# Mutating a nanobody against a GCN5-like N-acetyltransferase

The target was a GCN5-like N-acetyltransferase from an unclassified Actinoplanes.

Target sequence: MTSSEFDSVVDTAFADYLTARVAGGVIRQEDAAADIQQQRKQYLPDGVATEHMLLYIGEADGERIGWIWLALPGGANHPDTAWVYFVVVDDAHRGKGYGRGLMLAAERELVQRGVRRLGLNVFGANETAIRLYERLGYQVVTQQMTKPLIG

Starting nanobody, numbered sequentially along the chain: QVQLQESGGGLVQPGGSLRLSCAASGFTISDYIMGWFRQAPGKEREFVAASNQNAGTTNYADSVKGRFTISTDNAKNTVYLQMNSLNSGDTAVYYCAAISPEYLYFPFVRGGIYWGQGTQVTVSS

Modelled complex:
Amino acid sequence: MTSSEFDSVVDTAFADYLTARVAGGVIRQEDAAADIQQQRKQYLPDGVATEHMLLYIGEADGERIGWIWLALPGGANHPDTAWVYFVVVDDAHRGKGYGRGLMLAAERELVQRGVRRLGLNVFGANETAIRLYERLGYQVVTQQMTKPLIG
Amino acid sequence: QVQLQESGGGLVQPGGSLRLSCAASGFTISDYIMGWFRQAPGKEREFVAASNQNAGTTNYADSVKGRFTISTDNAKNTVYLQMNSLNSGDTAVYYCAAISPEYLYFPFVRGGIYWGQGTQVTVSS
Repeated sequence: MTSSEFDSVVDTAFADYLTARVAGGVIRQEDAAADIQQQRKQYLPDGVATEHMLLYIGEADGERIGWIWLALPGGANHPDTAWVYFVVVDDAHRGKGYGRGLMLAAERELVQRGVRRLGLNVFGANETAIRLYERLGYQVVTQQMTKPLIG
Repeated sequence: QVQLQESGGGLVQPGGSLRLSCAASGFTISDYIMGWFRQAPGKEREFVAASNQNAGTTNYADSVKGRFTISTDNAKNTVYLQMNSLNSGDTAVYYCAAISPEYLYFPFVRGGIYWGQGTQVTVSS
């Protein structure tokens, strides 16, 4: 992964997060660049070489189709479970089964590294992603549920 | 299925007013941060306004503060954007968004934002 690819990946990984934080009033829109740098320092202090973090470009037929960010077990991470932080199919390549392909490739890489368990989070309203993960054999471990008390 | 349907866009003269509506289905708008964004030709999508009912807050971009007002009608499951004192800089496609409040606390999830299809607002003399 090149330095330019790394910067693009970081911006993409936090784009929706920045949108939510701006809309929620946590940061101002003009402060978005500083917020990305703070997130980068927190989660990727050594950039692409950060210990226990794997950032990979996905390719099909020599073309970039997306990317994935995995957190390995150990260090400050969960001691025995890897996590999918992000899995992204580039817009031009959506709807072609590449999301499944990225997940399966990540699973193979983790198995080669001796990882026994892979976790992820998904929003309950994201039915498409939930169906994909269910077909891949992921099972619900916990659920966050809420109820509005003021109508 | 989560769906957002914007309406109310159109052509308006400078200094005029317009009200956009965003009808939501498949979820309850009070559970989400409901927001408006806009994208002018050749520019990136930018934040306009948001309402977080659970926090009791509203939030505006500096460029629209004092001119635009976001509001909600929970009974109709609908969000509005009242746009007053419009100028040519407000010409854009306006998008409604439903944003999971959990994004404020946890960045390692995709798919927590649902977007409408957009409605065109054109301010011309």

All structures and effects on binding described here were computed with a model, not measured.

## F108K

Lysine replaced F108, a CDR3 residue whose ring sat among the target's Y43, W69, Y85 and F86. With F108K, the predicted affinity fell steeply. The model could no longer place the binder reliably, probably because a flexible, charged side chain was a poor substitute for a ring in that aromatic cluster. The starting design remained the baseline.

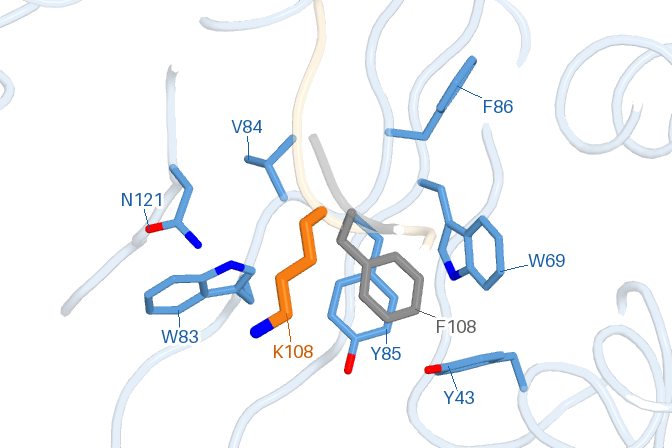
F108K, with the old side chain in gray, the new one in orange, and target residues including Y43, W69, Y85 and F86 in blue. In every panel, a dashed line is a polar contact in that particular model; the text counts only contacts that most of the models share.

## N59M and L104A

In CDR2, N59 hydrogen-bonded to the backbone of target V22, while L104 in CDR3 lay against A20 and G24 of the same target helix. The N59M/L104A variant was predicted to be much less able to bind, and was dropped. No dependable binding mode emerged. Methionine lacks the amide and alanine lacks leucine's reach, so either mutation could have loosened the hold on the helix.

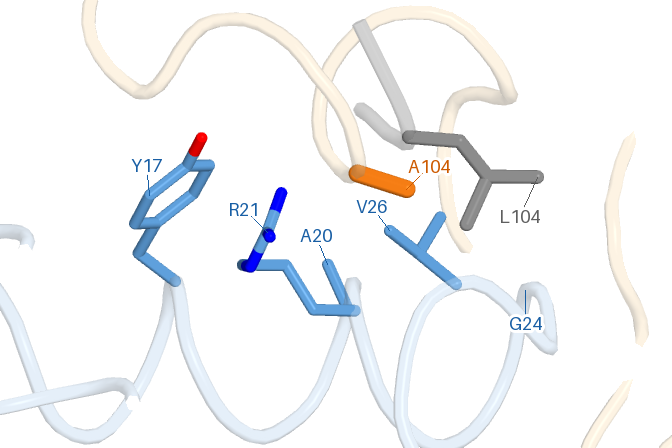
L104A beside target residues Y17, A20, R21, G24 and V26.

## F108N and Y114L

This variant put asparagine at F108, in the target's aromatic cluster, and leucine at CDR3 Y114, which touched target A125 and hydrogen-bonded to its backbone. Together they yielded a far looser binder in the model, so the baseline stood. The complex was too uncertain to inspect. Losing the F108 ring again seemed a likely cause, though Y114L may have contributed.

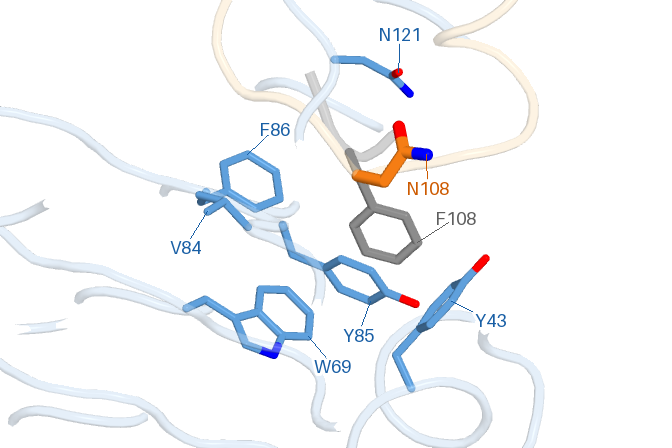
F108N among target residues Y43, W69, Y85 and F86.

## N54A and R110Q

N54 in CDR2 had no consistent partner on the target. R110 in CDR3 rested on target F86, with its positive charge close to that of target R94. Computed against the baseline, N54A with R110Q came out positive for binding, and the pair became the new baseline.

A54 still made no steady contact. Q110 formed main-chain hydrogen bonds with target N121 and F123, lay against V122 and Y133, and hydrogen-bonded to Y133. Elsewhere, binder T28, D31 and F37 gained contacts, while F106 lost its contact with target N121. I suspect that glutamine relieved the charge repulsion and let CDR3 settle along the target loop, but neither mutation was tested alone.

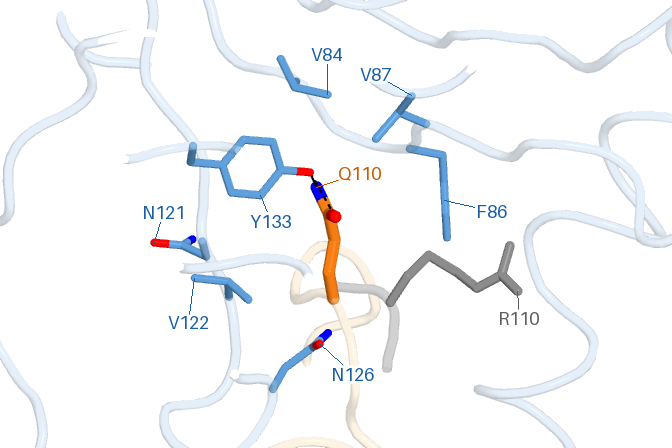
R110Q with target residues F86, N121, V122, N126 and Y133.

## Y105P and P107L

Both mutations fell in CDR3, where Y105 leaned on target V26 and P107 met the target's helical F14 and Y17. On the prediction, I'd call this pair a heavy loser for binding, and it was not kept. The model found no convincing placement. Proline restricts the backbone, so adding one and removing another may have reshaped the loop that presented F108.

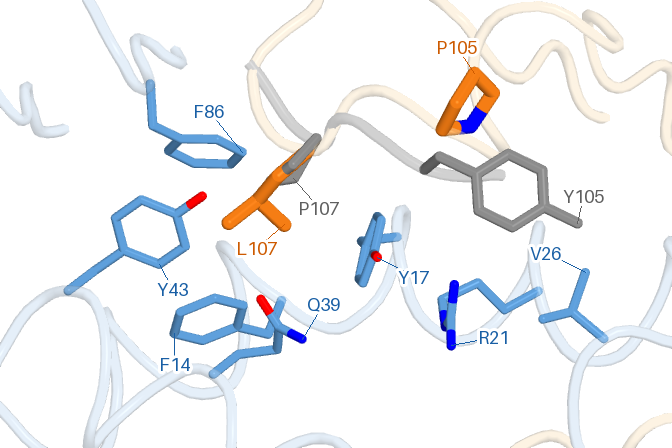
Y105P and P107L near target residues F14, Y17, V26 and Y43.

## I99L and Y114D

At opposite ends of CDR3, I99 touched target A20, and Y114 lay on target A125 while hydrogen-bonding to the backbone of N126. Predicted affinity after I99L and Y114D was greatly reduced, leaving the baseline unchanged. There was no trustworthy structure to explain why. Exchanging a ring for a short carboxylate was the more drastic change, but leucine's different branching could also have mattered.

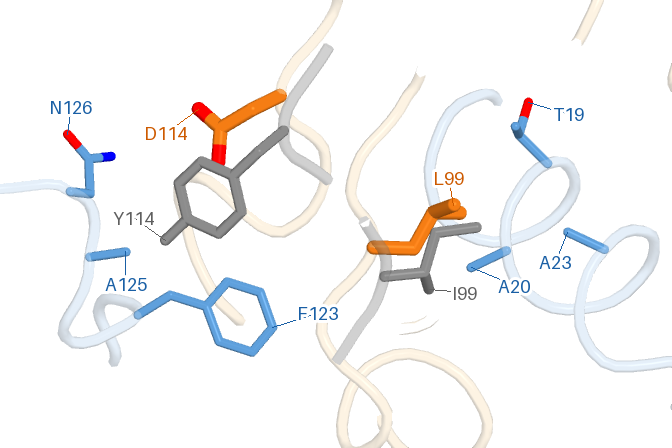
I99L and Y114D with target residues A20, F123, A125 and N126.

## S100H

Histidine replaced S100, a small CDR3 residue in contact with target F123. With S100H, the modelled affinity rose, and the mutation joined N54A and R110Q in the baseline.

H100 kept the contact with target F123, and binder E102 now reached that ring too. Binder T28, S30 and D31 gave up contacts with the target's P148, I150 and T146, respectively. Fuller coverage of F123 by the larger imidazole and its neighbour apparently outweighed those CDR1 losses.

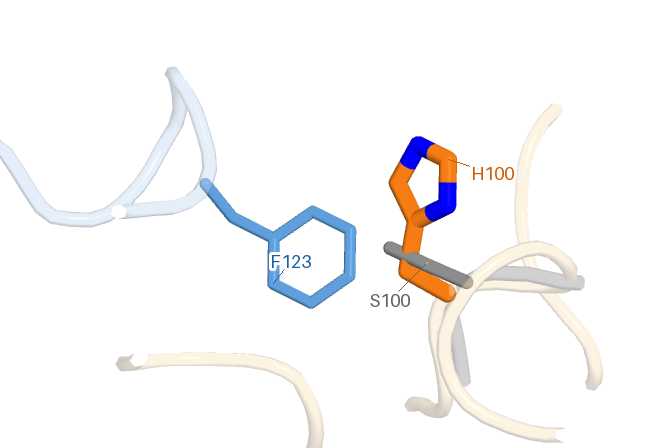
S100H next to target F123.

## L104F and I113V

In CDR3, L104 sat against target A20, G24 and V26, with backbone hydrogen bonds to Y17 and R21, while I113 touched target D16. The L104F/I113V variant was expected to be less able to bind, and was set aside.

Both new residues kept the old partners, and binder W115 gained a hydrogen bond to target D16. However, binder E102 left target F123, Y105 left target V26, and Y103 lost its hydrogen bond to the backbone of target Y17. The bulkier phenylalanine may have displaced its neighbours, although the valine's share could not be separated.

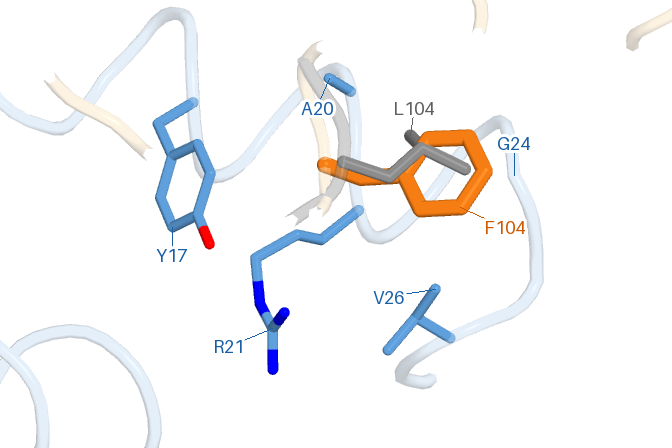
L104F beside target residues Y17, A20, R21, G24 and V26.

## V109R

V109 in CDR3 lay along the target loop formed by N121, V122 and F123. V109R yielded a binder predicted to be about equivalent to the baseline, so valine stayed.

Arginine still touched target N121 and F123, and traded the V122 contact for a hydrogen bond to Q144. Binder Q110 also gained a backbone hydrogen bond to target N126. The position seemed to have room for a long side chain, with the polar gains roughly offsetting the lost packing.

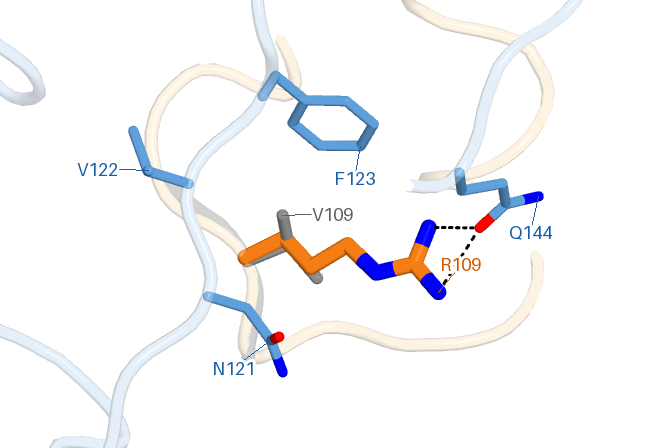
V109R with target residues N121, V122, F123 and Q144.

## L104I and G112A

Isoleucine replaced L104 against target A20, G24 and V26, and alanine replaced CDR3 G112, which only grazed target F123. Compared with the baseline, the computed outcome was negative for binding, and neither mutation was kept.

I104 retained its partners and added packing against target R21, while A112 rested on target F123. Farther away, binder I33 and N59 gained contacts with target A23, but binder Q1, V2 and D31 lost theirs, and D62 approached the like-charged target E30. That pattern suggested a shift of the whole nanobody that cost more than the local gains were worth.

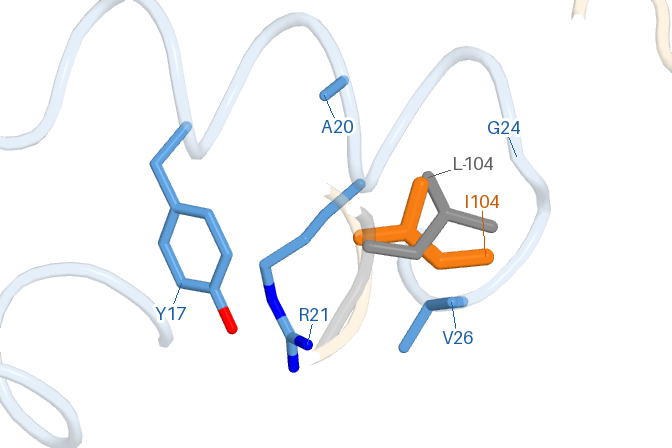
L104I among target residues Y17, A20, R21, G24 and V26.

## Y103N and F108Y

Y103 in CDR3 bridged two parts of the target, touching D16, Y17 and A20 on the helix and F123 on the loop, and it hydrogen-bonded to the Y17 backbone. Binder F108 occupied the aromatic cluster, which by now included target F14. I'd call Y103N with F108Y a predicted loser by a wide margin, and the baseline held. No reliable complex was found. Asparagine was probably too small to span the gap, and the added hydroxyl at 108 may have been a second problem.

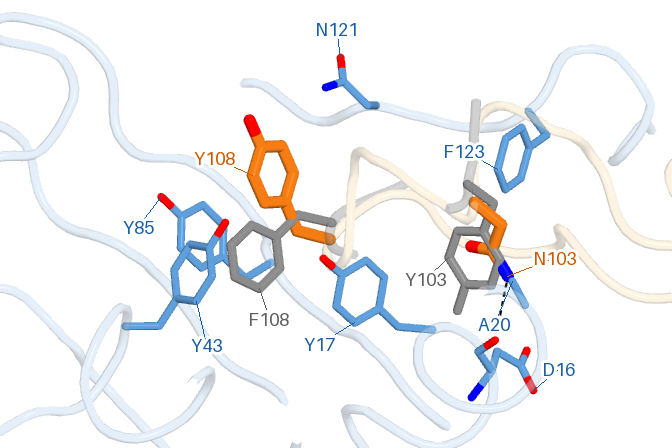
Y103N and F108Y with target residues D16, Y17, A20, Y43, Y85 and F123.

## Q110Y

Binder Q110 paired its backbone with target N121 and F123, touched V122, and both contacted and hydrogen-bonded to Y133. Modelled affinity after Q110Y was sharply reduced, so glutamine was retained.

Tyrosine preserved the backbone pairing and the V122 contact, but met target N126 and A129 instead of Y133. Binder E102 also came away from target F123. Since the main-chain bonds survived, the side chain's interaction with Y133 looked like the important loss.

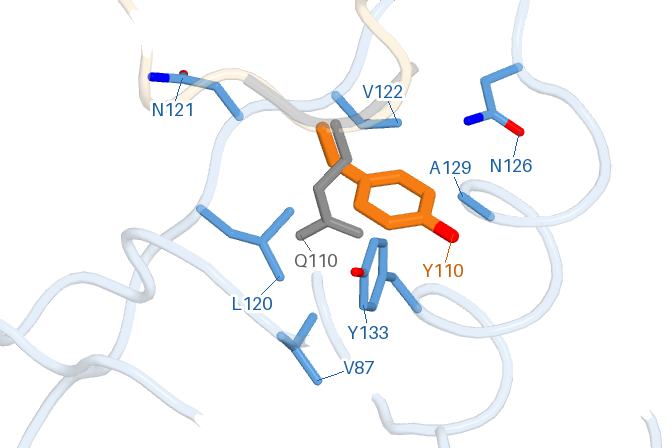
Q110Y near target residues N121, V122, N126, A129 and Y133.

## H100F and L104F

Phenylalanine replaced both binder H100, next to target F123, and binder L104, over target A20, G24 and V26. The two mutations yielded a much looser predicted binder and were discarded. The model could not settle on a bound arrangement. L104F had already appeared in a weaker variant, and two phenyl rings may have crowded the loop, but neither effect was isolated.

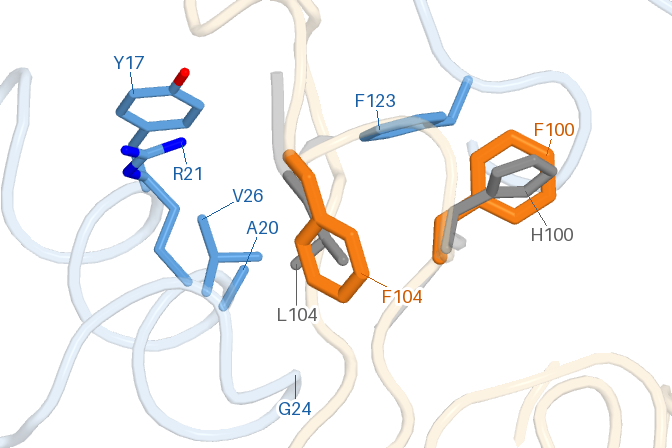
H100F and L104F with target residues A20, G24, V26 and F123.

## I99V and V109P

This variant shortened binder I99, which touched target A20, and put proline at binder V109, alongside target N121, V122 and F123. Against the baseline, the calculation came out negative for binding, and the pair was not adopted.

Both positions kept their partners, and binder P107 and Q110 added contacts. Binder N59 moved its hydrogen bond from the backbone of target V22 to that of A23, E102 lost target F123, and Y103 lost its bond to target Y17. A stiffer backbone or a shorter side chain may have altered how CDR3 was seated.

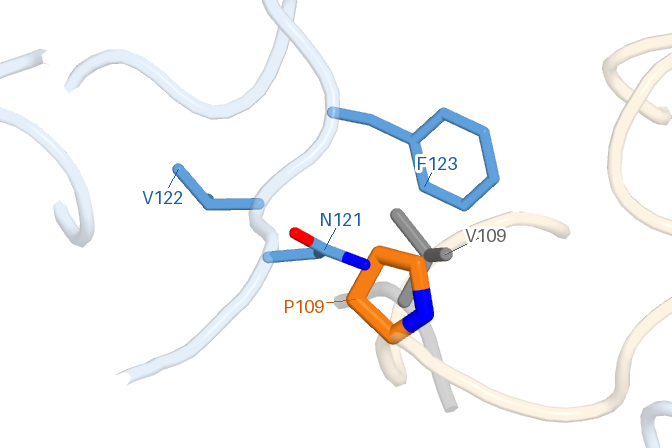
V109P alongside target residues N121, V122 and F123.

## Y105Q and G111E

In CDR3, Y105 covered target V26, whereas G111 only brushed target F123 and N126. Going by the model, I'd call Y105Q with G111E a loser for binding, and the baseline stayed.

E111 formed a salt bridge with target R94, but Q105 left target V26 and merely skimmed Y17. Binder E102 lost target F123, and binder F106 and Q110 lost backbone hydrogen bonds to target Y17 and N121, respectively. The new ion pair apparently could not repay the lost packing and backbone pairing.

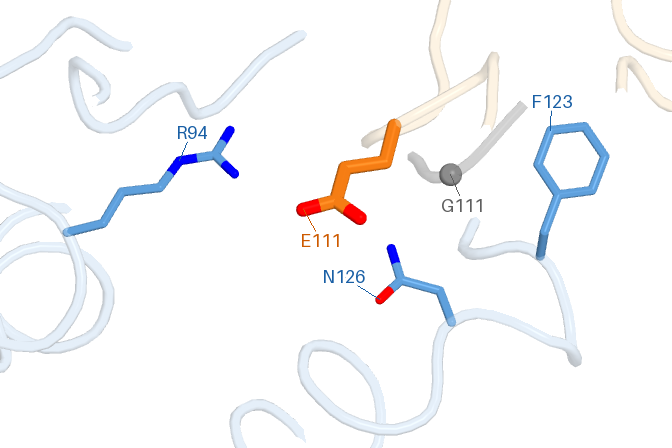
G111E with target residues R94, F123 and N126.

## Q110T

Threonine, shorter but still polar, replaced binder Q110, which reached target V122 and Y133. With Q110T, the predicted affinity dropped a long way, and the baseline kept its glutamine.

T110 maintained the main-chain pairing and added a hydrogen bond to the backbone of target N121, but touched neither V122 nor Y133. Binder E102 again left target F123, while I113 and Y114 gained contacts. A larger and a smaller residue had now both lost Y133, which suggested that glutamine's length and amide suited this site.

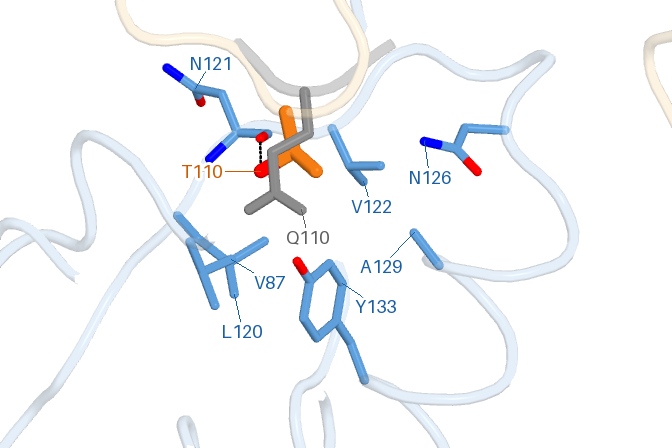
Q110T near target residues N121, V122, N126 and Y133.

## F108Y

On its own, F108Y added just a hydroxyl to the binder ring enclosed by target F14, Y43, W69, Y85 and F86. The variant was predicted to be far less able to bind, and was rejected. No credible placement remained, so I infer that the pocket lacked either room or a hydrogen-bond partner for the hydroxyl. This mutation alone could account for the Y103N/F108Y result, which left the effect of Y103N unknown.

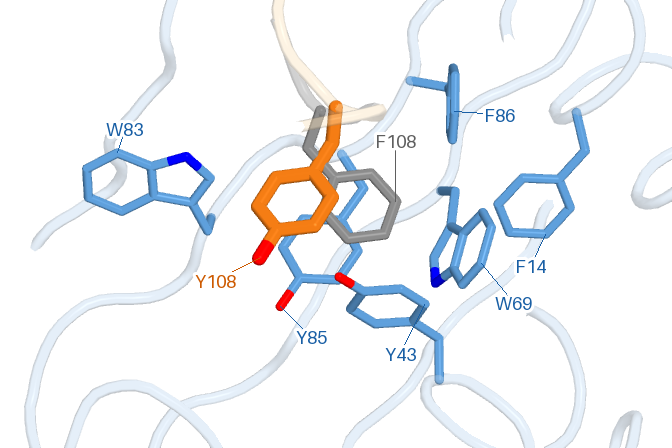
F108Y among target residues F14, Y43, W69, Y85 and F86.

## I29F and E102D

I29 in CDR1 had no persistent target contact, and E102 in CDR3 lay against target F123. Predicted affinity after I29F and E102D was improved, and both entered the baseline.

F29 likewise found no steady partner, while D102 kept target F123 and gained a hydrogen bond to Q144. Binder T28 replaced D31 against target P148, and binder F106 lost its backbone bond to target Y17. The shorter acid may have placed its carboxylate better, though F29 could have helped indirectly by adjusting CDR1.

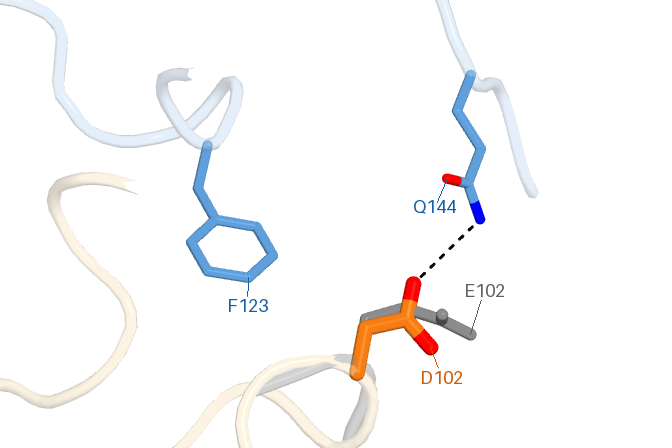
E102D with target residues F123 and Q144.

## The resulting design: I29F, N54A, S100H, E102D and R110Q

The best design carried these five mutations. It was predicted to bind far better than the starting nanobody, with moderate confidence in its modelled interface.

Final sequence: QVQLQESGGGLVQPGGSLRLSCAASGFTFSDYIMGWFRQAPGKEREFVAASNQAAGTTNYADSVKGRFTISTDNAKNTVYLQMNSLNSGDTAVYYCAAIHPDYLYFPFVQGGIYWGQGTQVTVSS

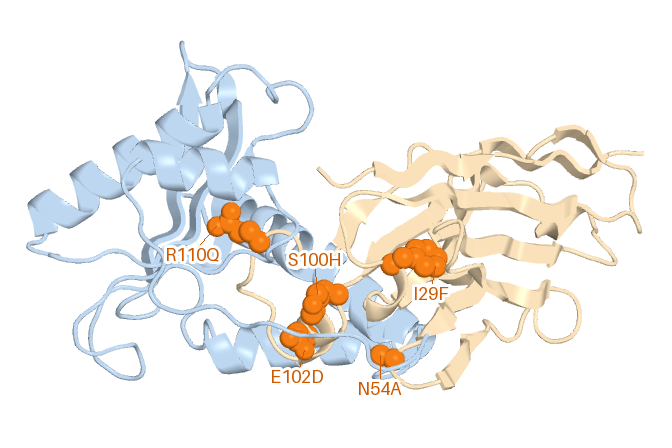
The whole final complex, with the target in pale blue, the binder in pale orange and the mutated side chains as orange spheres.

## What the predictions favored

CDR3 carried most of the interface, supported by binder F37, F47, A50, N59 and W115 along the target helix from T19 to A23. The clearest preferences were for phenylalanine at binder position 108, in the target's aromatic pocket, and glutamine at 110, pairing with the target's N121–F123 backbone while reaching Y133. Lysine or tyrosine at 108, and tyrosine or threonine at 110, each carried a large predicted cost.

Around target F123, the model preferred histidine to serine at binder position 100. Aspartate at 102, within reach of target Q144, was favored in combination with I29F. Binder position 109 accepted valine or arginine about equally.

Paired mutations gave less direct support for keeping the binder's aliphatic I99 and L104, aromatic Y103, Y105 and Y114, proline at 107, and glycines at 111 and 112. The predictions also leaned against new prolines in CDR3, like charges facing each other across the interface, and extra contacts gained at the expense of the loop's existing packing and backbone hydrogen bonds.